A phenylalanine, reaching out from the second complementarity-determining region (CDR2) of a nanobody, rests on a patch of valine, leucine and alanine side chains. The patch belongs to the target, the alginate O-acetyltransferase AlgF from Rhodobacterales. All structures and changes in binding described here are computed, and none is measured at the bench.

The target sequence, possibly one domain of the protein: MTRFPTFLSCALICAALPALAQDNQLYQDPADPDASFVRIVAPDETLAVVAGKTFDAVEGGMTPYVMVMAGPVSVAVGDLAGEGEIEPASFYTFVRGVDGGLHMVQDAITNSPAQADLVFYNLSDLPLVDLFVPSVNAMAMEEIAQNTSRQVTLKAPLTLDFEIRDDSATLASVTALKMRRRAGATVIFSGSAGNYSAYSAENLYAN

The starting nanobody: DVQLQASGGGSVQAGGSLRLSCVASQNIVDADQMGWYRQVPGSQRERVALIANDFIAYAGSVEGRFTISRDNAKNSIYLQMNNLKPEDSAVYYCRADLGGEYWGQGTQVTVSS

Predicted starting complex, target first:
């Protein structure tokens, strides 16, 4: 009378980390090399439509980038509608400035495998502002015009604080912004009449 | 009185490389920031690269092709320029912030197609 103890006792090491899947998604190129991308940045709005895709409860007023074909695109946010002509392999943001208008801006995204894109929008009533890095006492960007974007690439990865400045005056700040290779990040400066704010987030893409 | 001497410019065909050097007359170890700028006649001077300690930033148009570095022992900064394009043709100026803003005299880079 021989009993075999059946020890099917060990859980397999099935804890493959989803971080590898996230890293693969971040490093992958778009399926179409001519694909373009469109988003909306509208700080006071929570509902946006980008090329027929609806986003609600949008944090910071920034949607993900939506993949589009070259040619005409339509967007909507709040009570505004916008249309633009999209070039191949390009990035665009429709921004709602302090003038209440919707402006189409072409973004200089590189998606560098070795560096991070840092994109800045001046959506305030100030004609020019600077983006300052206090930890190294250096200007990441200078004289950023209203209703436009400015981009630089940074040696990455890194985490930095930023100050939005008018000459020597600090108007708003961003703390602990993570910037990873390929992923890129955005800083949005908005407001009027001395009441200013900043929002920052990593750039996201809609599936 | 801080003087910056830029050198290393020249003519090169597209796809070529150049290395620019900028030598300061004073110790640069305490510089707040140092950088390279370029200017085409009739245009505004634009920043190409910045170095401030471990913070390094580039214009998107030169990403992956240009590398800024510094050698404090030689009071120098460098710009290694690879895979040069005709649109990189300009006068290149070094800048150092050493309690005040100082500029080199410039060095011409010409890239032919």
């Amino acid at each position: 009378m021989t009993r075999f103890p059946t020890f099917l006792s060990c859980a397999l090491i099935c804890a493959a980390l989803p971080a590898l899947a996230q890293d693969n998604q971040l490093y992958q190129d778009p399926a179409d090399p001519d694909a373009s991308f469109v988003r909306i940045v509208a700080p006071d709005e929570t509902l946006a439509v980008v090329a027929g895709k609806t986003f609600d409860a949008v944090e910071g007023g920034m949607t993900p980038y939506v993949m589009v074909m070259a040619g005409p695109v339509s967007v909507a946010v709040g009570d505004l509608a916008g249309e633009g002509e999209i070039e191949p392999a390009s990035f665009y943001t429709f921004v709602r400035g302090v003038d209440g208008g919707l402006h189409m801006v072409q973004d200089a995204i590189t998606n560098s495998p070795a560096q991070a894109d840092l994109v800045f929008y001046n959506l305030s009533d100030l004609p020019l502002v600077d983006l300052f890095v206090p930890s190294v006492n250096a200007m990441a960007m200078e004289e950023i015009a209203q209703n436009t974007s400015r981009q630089v690439t940074l040696k990455a990865p890194l985490t930095l604080d930023f100050e939005i400045r008018d000459d020597s005056a600090t108007l708003a700040s961003v703390t602990a912004l993570k910037m990873r290779r390929r992923a890129g990040a955005t800083v949005i400066f908005s407001g009027s009449a001395g009441n200013y704010s900043a929002y920052s987030a990593e750039n996201l893409y809609a599936n | 009185d801080v003087q910056l001497q830029a050198s290393g410019g020249g003519s090169v065909q597209a796809g070529g490389s150049l290395r620019l050097s900028c030598v300061a007359s004073q110790n640069i170890v305490d510089a707040d920031q140092m950088g390279w700028y370029r200017q085409v006649p009739g245009s505004q001077r634009e920043r190409v690269a910045l170095i401030a300690n471990d913070f390094i930033a580039y214009a998107g148009s030169v990403e992956g092709r240009f590398t800024i570095s510094r050698d404090n022992a030689k009071n120098s900064i460098y710009l290694q320029m690879n895979n040069l394009k005709p649109e990189d043709s300009a006068v290149y100026y070094c800048r150092a912030d050493l309690g005040g803003e100082y500029w080199g005299q410039g060095t011409q880079v010409t890239v032919s197609s």

Numbering runs sequentially along each chain and follows no antibody convention. The phenylalanine is the binder's Phe55, and the patch comprises target Val133, Val136, Ala140, Leu154 and Leu160. Nearby, binder Ile56 and Tyr58 pair their backbones with those of target Lys155 and Thr153. From the nanobody framework, Arg47 hydrogen-bonds to the target backbone at Met139 and Ala140, and Glu63 to target Ser112. Each trial edits the best design so far, called the template, and is judged against it.

Trial 1 makes the CDR2 edits Ala52Leu and Phe55Leu, and the variant is expected to be a much weaker binder. In the template, Ala52 only grazes target Val136 and Ala138, while Phe55 covers the hydrophobic patch. The variant cannot be placed on the target with confidence. Leucine may be too bulky at 52 or a poor substitute for a flat ring at 55.

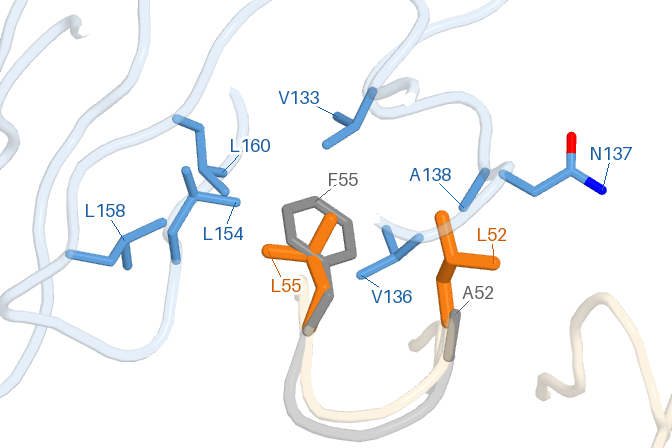
Phe55Leu and Ala52Leu are laid onto the template's pose near target Val136, Ala138 and Leu154, with old side chains gray, new ones orange and target residues blue. Dashes in these pictures mark polar contacts in a single prediction; a bond that most other predictions lack is treated as absent in the text.

Trial 2 combines Gln33Asn in CDR1 with Phe55Gln, and a much weaker binder is expected. The template's Gln33 lies lightly against target Ala138 and Met139, and no reliable complex shows what the shorter amide does. A polar glutamine at 55 would gain little from the aliphatic patch and pay to shed its water, which makes it the likelier cause, though the edits are not separated.

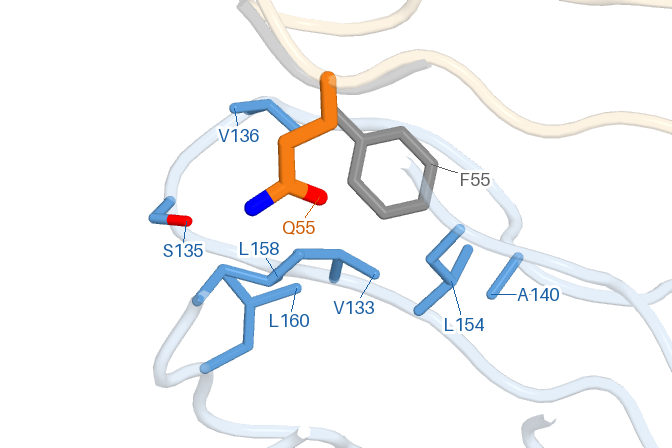
Phe55Gln is overlaid on the template's pose among target Val133, Val136, Ala140, Leu154 and Leu160.

With Leu50Ile and Ile56Gln in CDR2, trial 3 is expected to bind about as well as the template. The pose, however, changes. Binder residue 50 trades a faint touch on target Ala138 and Met139 for packing against Leu102, and residue 56 pairs its backbone with target Glu83 in place of Lys155. The tie therefore says little about what the original site tolerates, and the template stays.

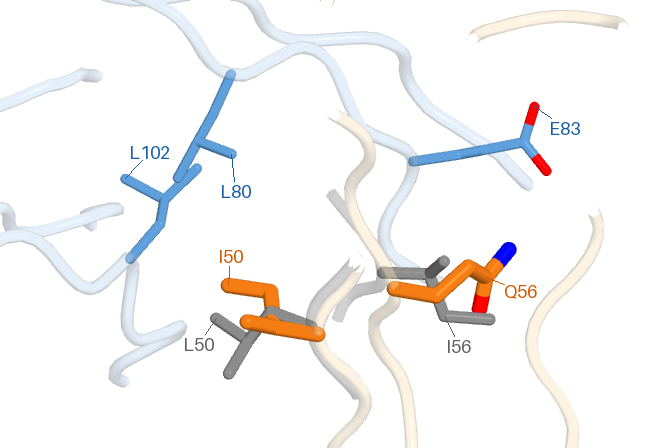
Ile56Gln and Leu50Ile appear near target Leu80, Glu83 and Leu102, with the old binder laid onto the new pose.

Trial 4 brings Ile28Phe and Val29Ser into CDR1 and is expected to give a stronger binder. Neither position holds a steady contact with the target before or after, but binder Gln33 gains a hydrogen bond to the backbone of target Asn137. The effect may be indirect, through a change in how the loop sits. Both edits enter the template.

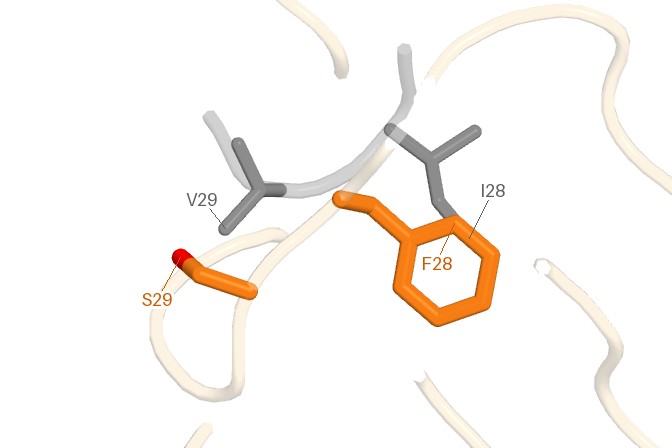
Ile28Phe and Val29Ser are shown with no target residue close enough to draw.

Trial 5 pairs Ile56Val with Tyr58Leu, and the result is expected to be a far weaker binder. Val56 keeps both the backbone bond and the packing with target Lys155. Leu58 keeps the backbone bond to target Thr153 but loses the tyrosine's contact with target Gln115. An aromatic face can lie flat against an amide as a branched chain cannot, so this loss may matter, although the smaller residue at 56 could contribute.

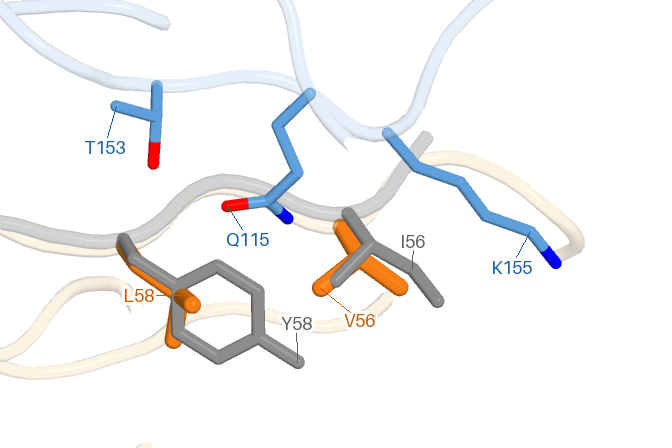
Ile56Val and Tyr58Leu are shown beside target Gln115, Thr153 and Lys155.

In trial 6, the CDR2 edits Asn53Glu and Tyr58Phe yield what is expected to be a weaker binder. Glu53 brushes target Val136 as the asparagine does, and Phe58 preserves the contacts with target Gln115 and Thr153. The contacts do not explain the decline, which could reflect the missing hydroxyl or the added negative charge.

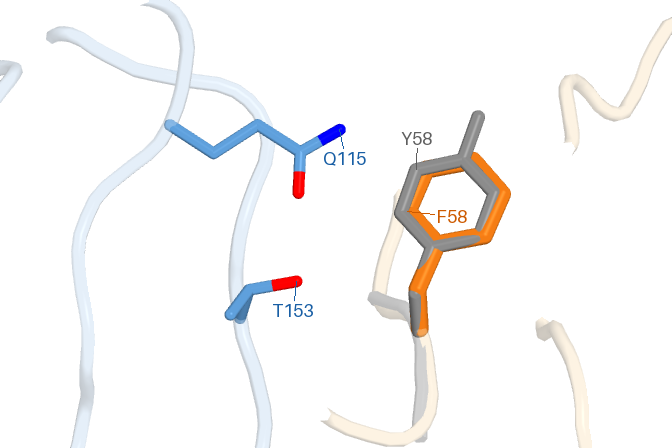
Tyr58Phe is shown with target Gln115 and Thr153.

Trial 7 edits the same positions, as Asn53Asp and Tyr58Ser, and it too is expected to be a weaker binder. Asp53 gives up the slight contact with target Val136. Ser58 keeps the backbone pairing with target Thr153 and adds a hydrogen bond from its own backbone to that residue, but no longer packs against target Gln115. The lost ring and the new acid are both plausible costs.

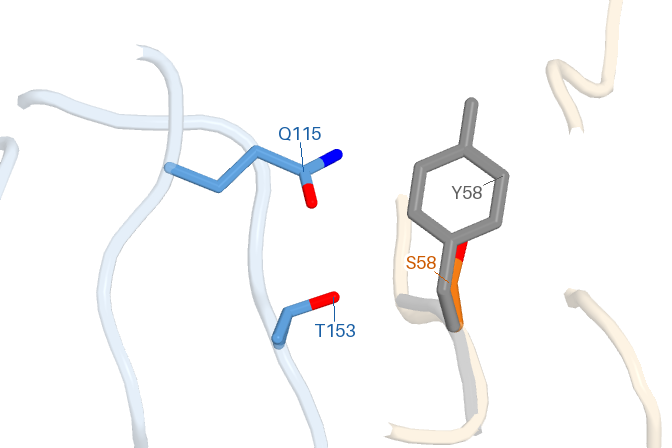
Tyr58Ser appears next to target Gln115 and Thr153.

Asn53Ala and Tyr58Trp make up trial 8, for which much weaker binding is expected. The template's Asn53 skims target Val136 and its Tyr58 lies along target Gln115 and Thr153, whereas the variant finds no dependable pose. The larger indole may not fit beside the paired backbones, though the alanine's share is unknown.

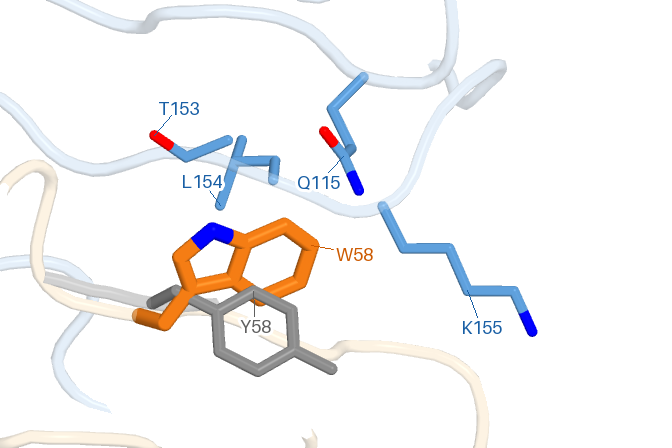
Tyr58Trp is shown with target Gln115, Thr153, Leu154 and Lys155.

Trial 9 introduces Gln33His and Ala52Val and is expected to produce a much weaker binder. In the template, Gln33 bonds to the backbone of target Asn137 and packs against Ala138, while Ala52 just reaches target Val136. The variant's placement is uncertain. Histidine may fit poorly where the flexible glutamine lies, or a branched valine may crowd position 52.

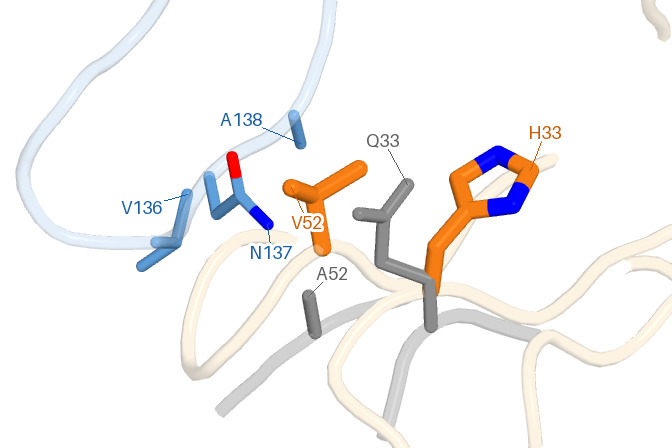
Gln33His and Ala52Val are laid onto the template's pose by target Val136, Asn137 and Ala138.

For trial 10, Ala52Leu joins Asp54Gly in CDR2, and the expectation is again a far weaker binder. The original residues make only glancing contacts, Ala52 with target Val136 and Asp54 with target Lys155 and Leu158, yet no convincing complex remains. Sharing Leu52 with trial 1 adds to the suspicion that bulk is unwelcome there, but glycine could also loosen the loop that presents Phe55.

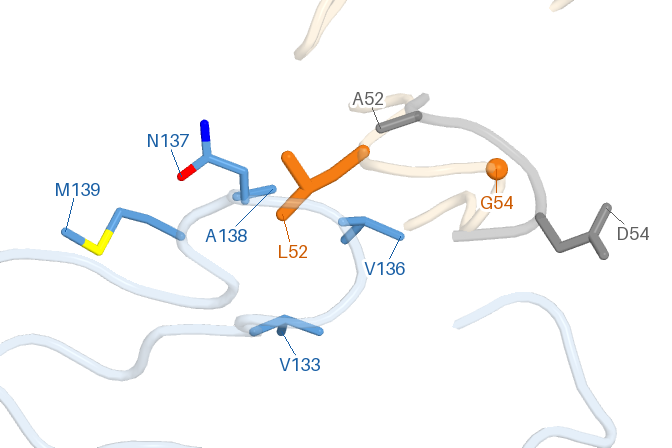
Ala52Leu and Asp54Gly are overlaid on the template's pose near target Val133, Val136 and Ala138.

Trial 11 makes the edits Gln33Pro and Asn53Ser, and the design is expected to be a stronger binder. Pro33 gives up the hydrogen bond to target Asn137 but still packs against Ala138, so that bond appears dispensable. Ser53 touches target Val136 as lightly as its predecessor, while binder Ala52 now settles against that valine. Compact side chains may permit a closer approach, and proline may also stiffen CDR1. Both edits are carried forward.

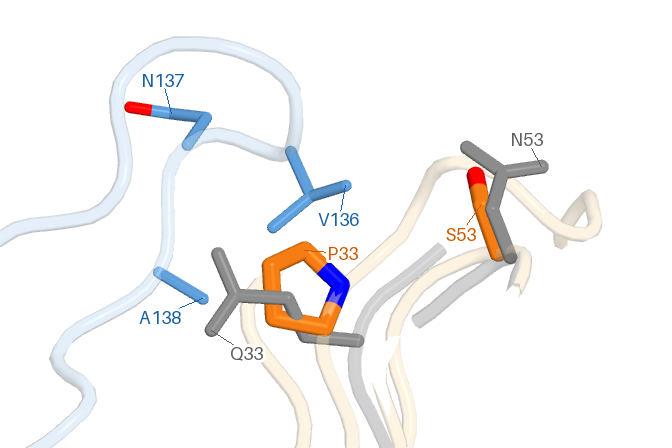
Gln33Pro and Asn53Ser are shown by target Val136, Asn137 and Ala138.

Trial 12, with Pro33Leu and Leu50Met, is expected to be a much weaker binder. Leu33 still rests on target Ala138, and Met50 grazes target Ala138 and Met139 as the leucine does. What disappears is the packing of binder Ala52 on target Val136. The longer side chains may hold the surfaces slightly apart, or the loop may miss proline's rigidity.

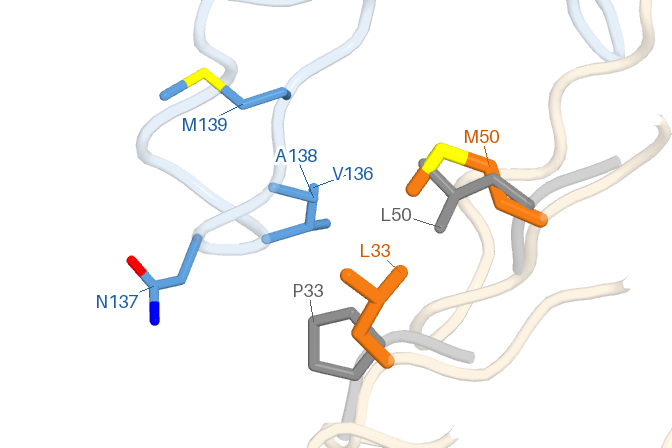
Pro33Leu and Leu50Met appear with target Val136, Ala138 and Met139.

Trial 13 couples Asp32Thr in CDR1 with Glu101Arg in CDR3, and a stronger binder is expected. Neither acid has a lasting target contact in the template, and Thr32 gains none. Arg101, however, forms a salt bridge with target Glu142, which also accepts a new hydrogen bond from the binder's framework Tyr37. Reversing a charge within reach of this carboxylate is the natural explanation, although removing Asp32 may help as well. The template takes both edits.

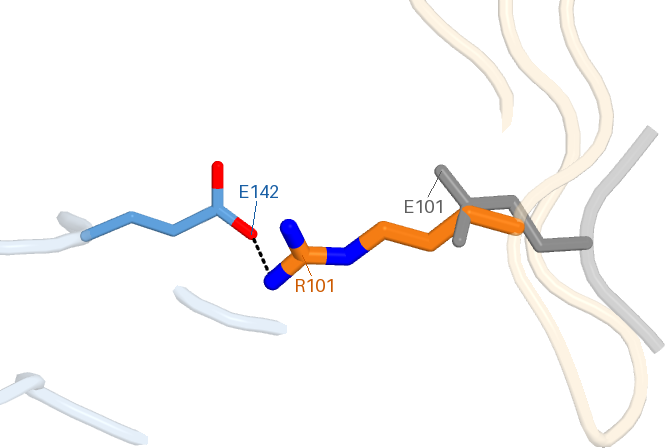
Glu101Arg is shown with target Glu142.

Phe55Ile and the CDR3 edit Arg95Asn follow in trial 14, giving what is expected to be a far weaker binder. In the template, Phe55 spans the hydrophobic patch and Arg95 makes its own salt bridge with target Glu142. The variant has no trustworthy pose. Isoleucine lacks the ring's breadth and asparagine lacks arginine's charge and reach, so either edit could be responsible.

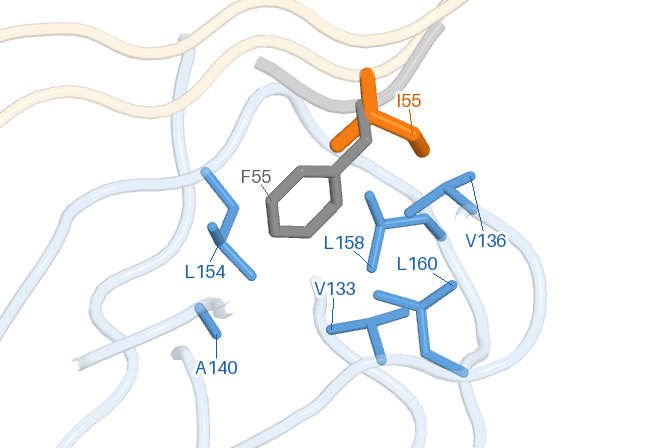
Phe55Ile is laid onto the template's pose among target Val133, Val136, Ala140, Leu154 and Leu160.

Trial 15 installs two aromatic residues through Pro33Trp and Arg101Tyr, and binding is expected to be much weaker. The template's Pro33 sits on target Ala138 and its Arg101 pairs with target Glu142, but the new contacts cannot be assigned reliably. Tryptophan probably needs more room than position 33 offers, and a neutral tyrosine cannot form the salt bridge.

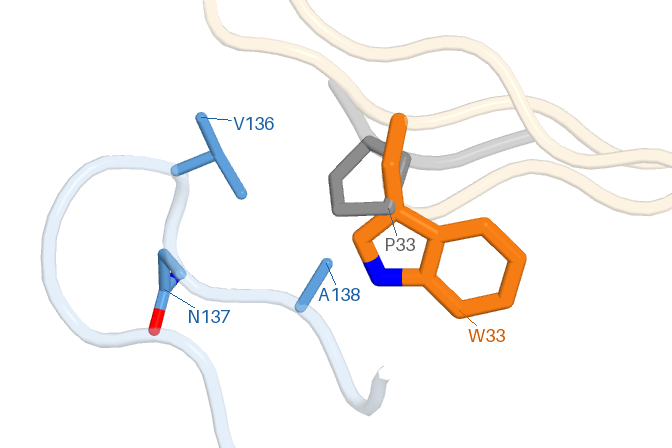
Pro33Trp is shown near target Val136, Asn137 and Ala138.

With Pro33His and Ala52Ile, trial 16 is expected to be a much weaker binder. In the current template, Pro33 packs against target Ala138, while Ala52 makes only marginal contact with target Val136 and Ala138. No well-defined complex emerges after the edits. As in trial 9, histidine at 33 arrives with a branched residue at 52, so crowding is plausible but cannot be pinned on either.

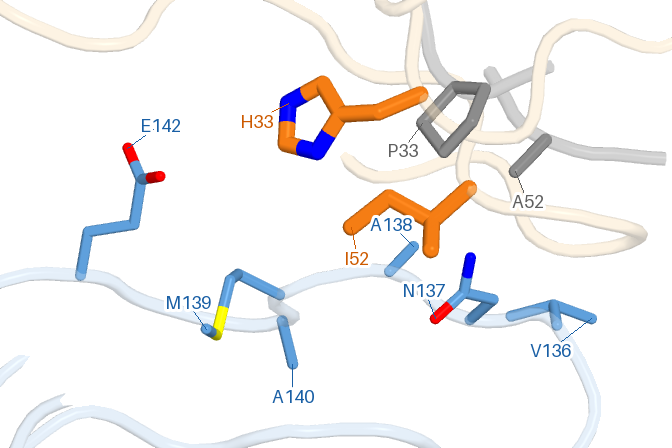
Pro33His and Ala52Ile are overlaid on the template's pose beside target Val136, Asn137, Ala138 and Met139.

Trial 17 applies Phe55Gly and Tyr58Thr, and the variant is expected to be a far weaker binder. Glycine leaves no side chain to cover the hydrophobic patch, and threonine offers no ring to target Gln115. The variant cannot be confidently positioned, which fits the removal of so much packing surface from CDR2.

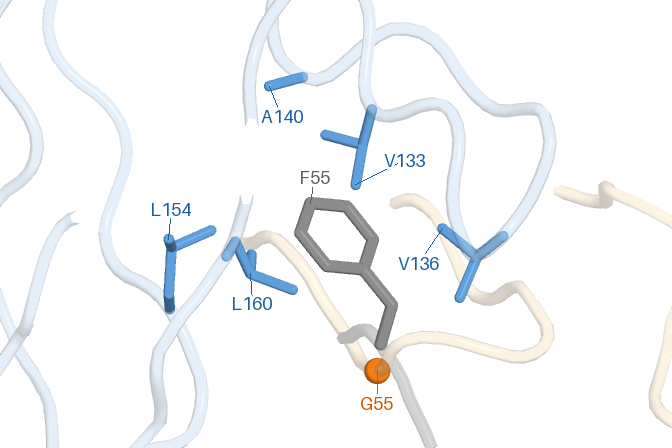
Phe55Gly is laid onto the template's pose with target Val133, Val136, Ala140, Leu154 and Leu160.

The best design overall is that of trial 13, which carries Ile28Phe, Val29Ser, Asp32Thr, Gln33Pro, Asn53Ser and Glu101Arg. It is expected to be a much stronger binder than the starting nanobody, and its interface is predicted with confidence.

Its sequence: DVQLQASGGGSVQAGGSLRLSCVASQNFSDATPMGWYRQVPGSQRERVALIASDFIAYAGSVEGRFTISRDNAKNSIYLQMNNLKPEDSAVYYCRADLGGRYWGQGTQVTVSS

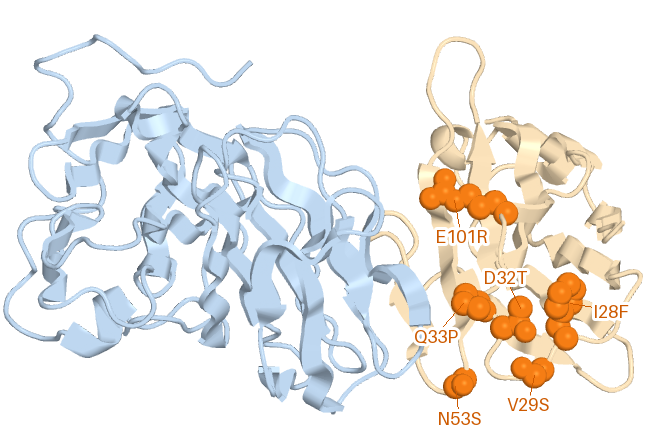
The whole final complex is shown with the target pale blue, the binder pale orange and the side chains that differ from the start as orange spheres.

The predictions favor a binder that meets this target with aromatic packing, paired backbones and positive charge. In CDR2, Phe55 covers the aliphatic patch, while Ile56 and Tyr58 pair with the target backbone at Lys155 and Thr153, the tyrosine also resting on target Gln115. Target Glu142 is served by binder Arg95 and Arg101, together with Tyr37. The framework makes further contacts that no trial tests: Arg47 with the target backbone at Met139 and Ala140, the Gly60 backbone with target Gln151, and Glu63 with target Thr110, Ser112 and Thr153.

Opposite target Val136 and Ala138, the predictions favor compact binder residues, namely proline at 33, alanine at 52 and serine at 53. They disfavor variants that enlarge Ala52, put leucine or an aromatic ring at 33, replace Phe55 or Tyr58, or remove either CDR3 arginine. Because every edit comes with a partner, these preferences are inferences from the pattern across trials.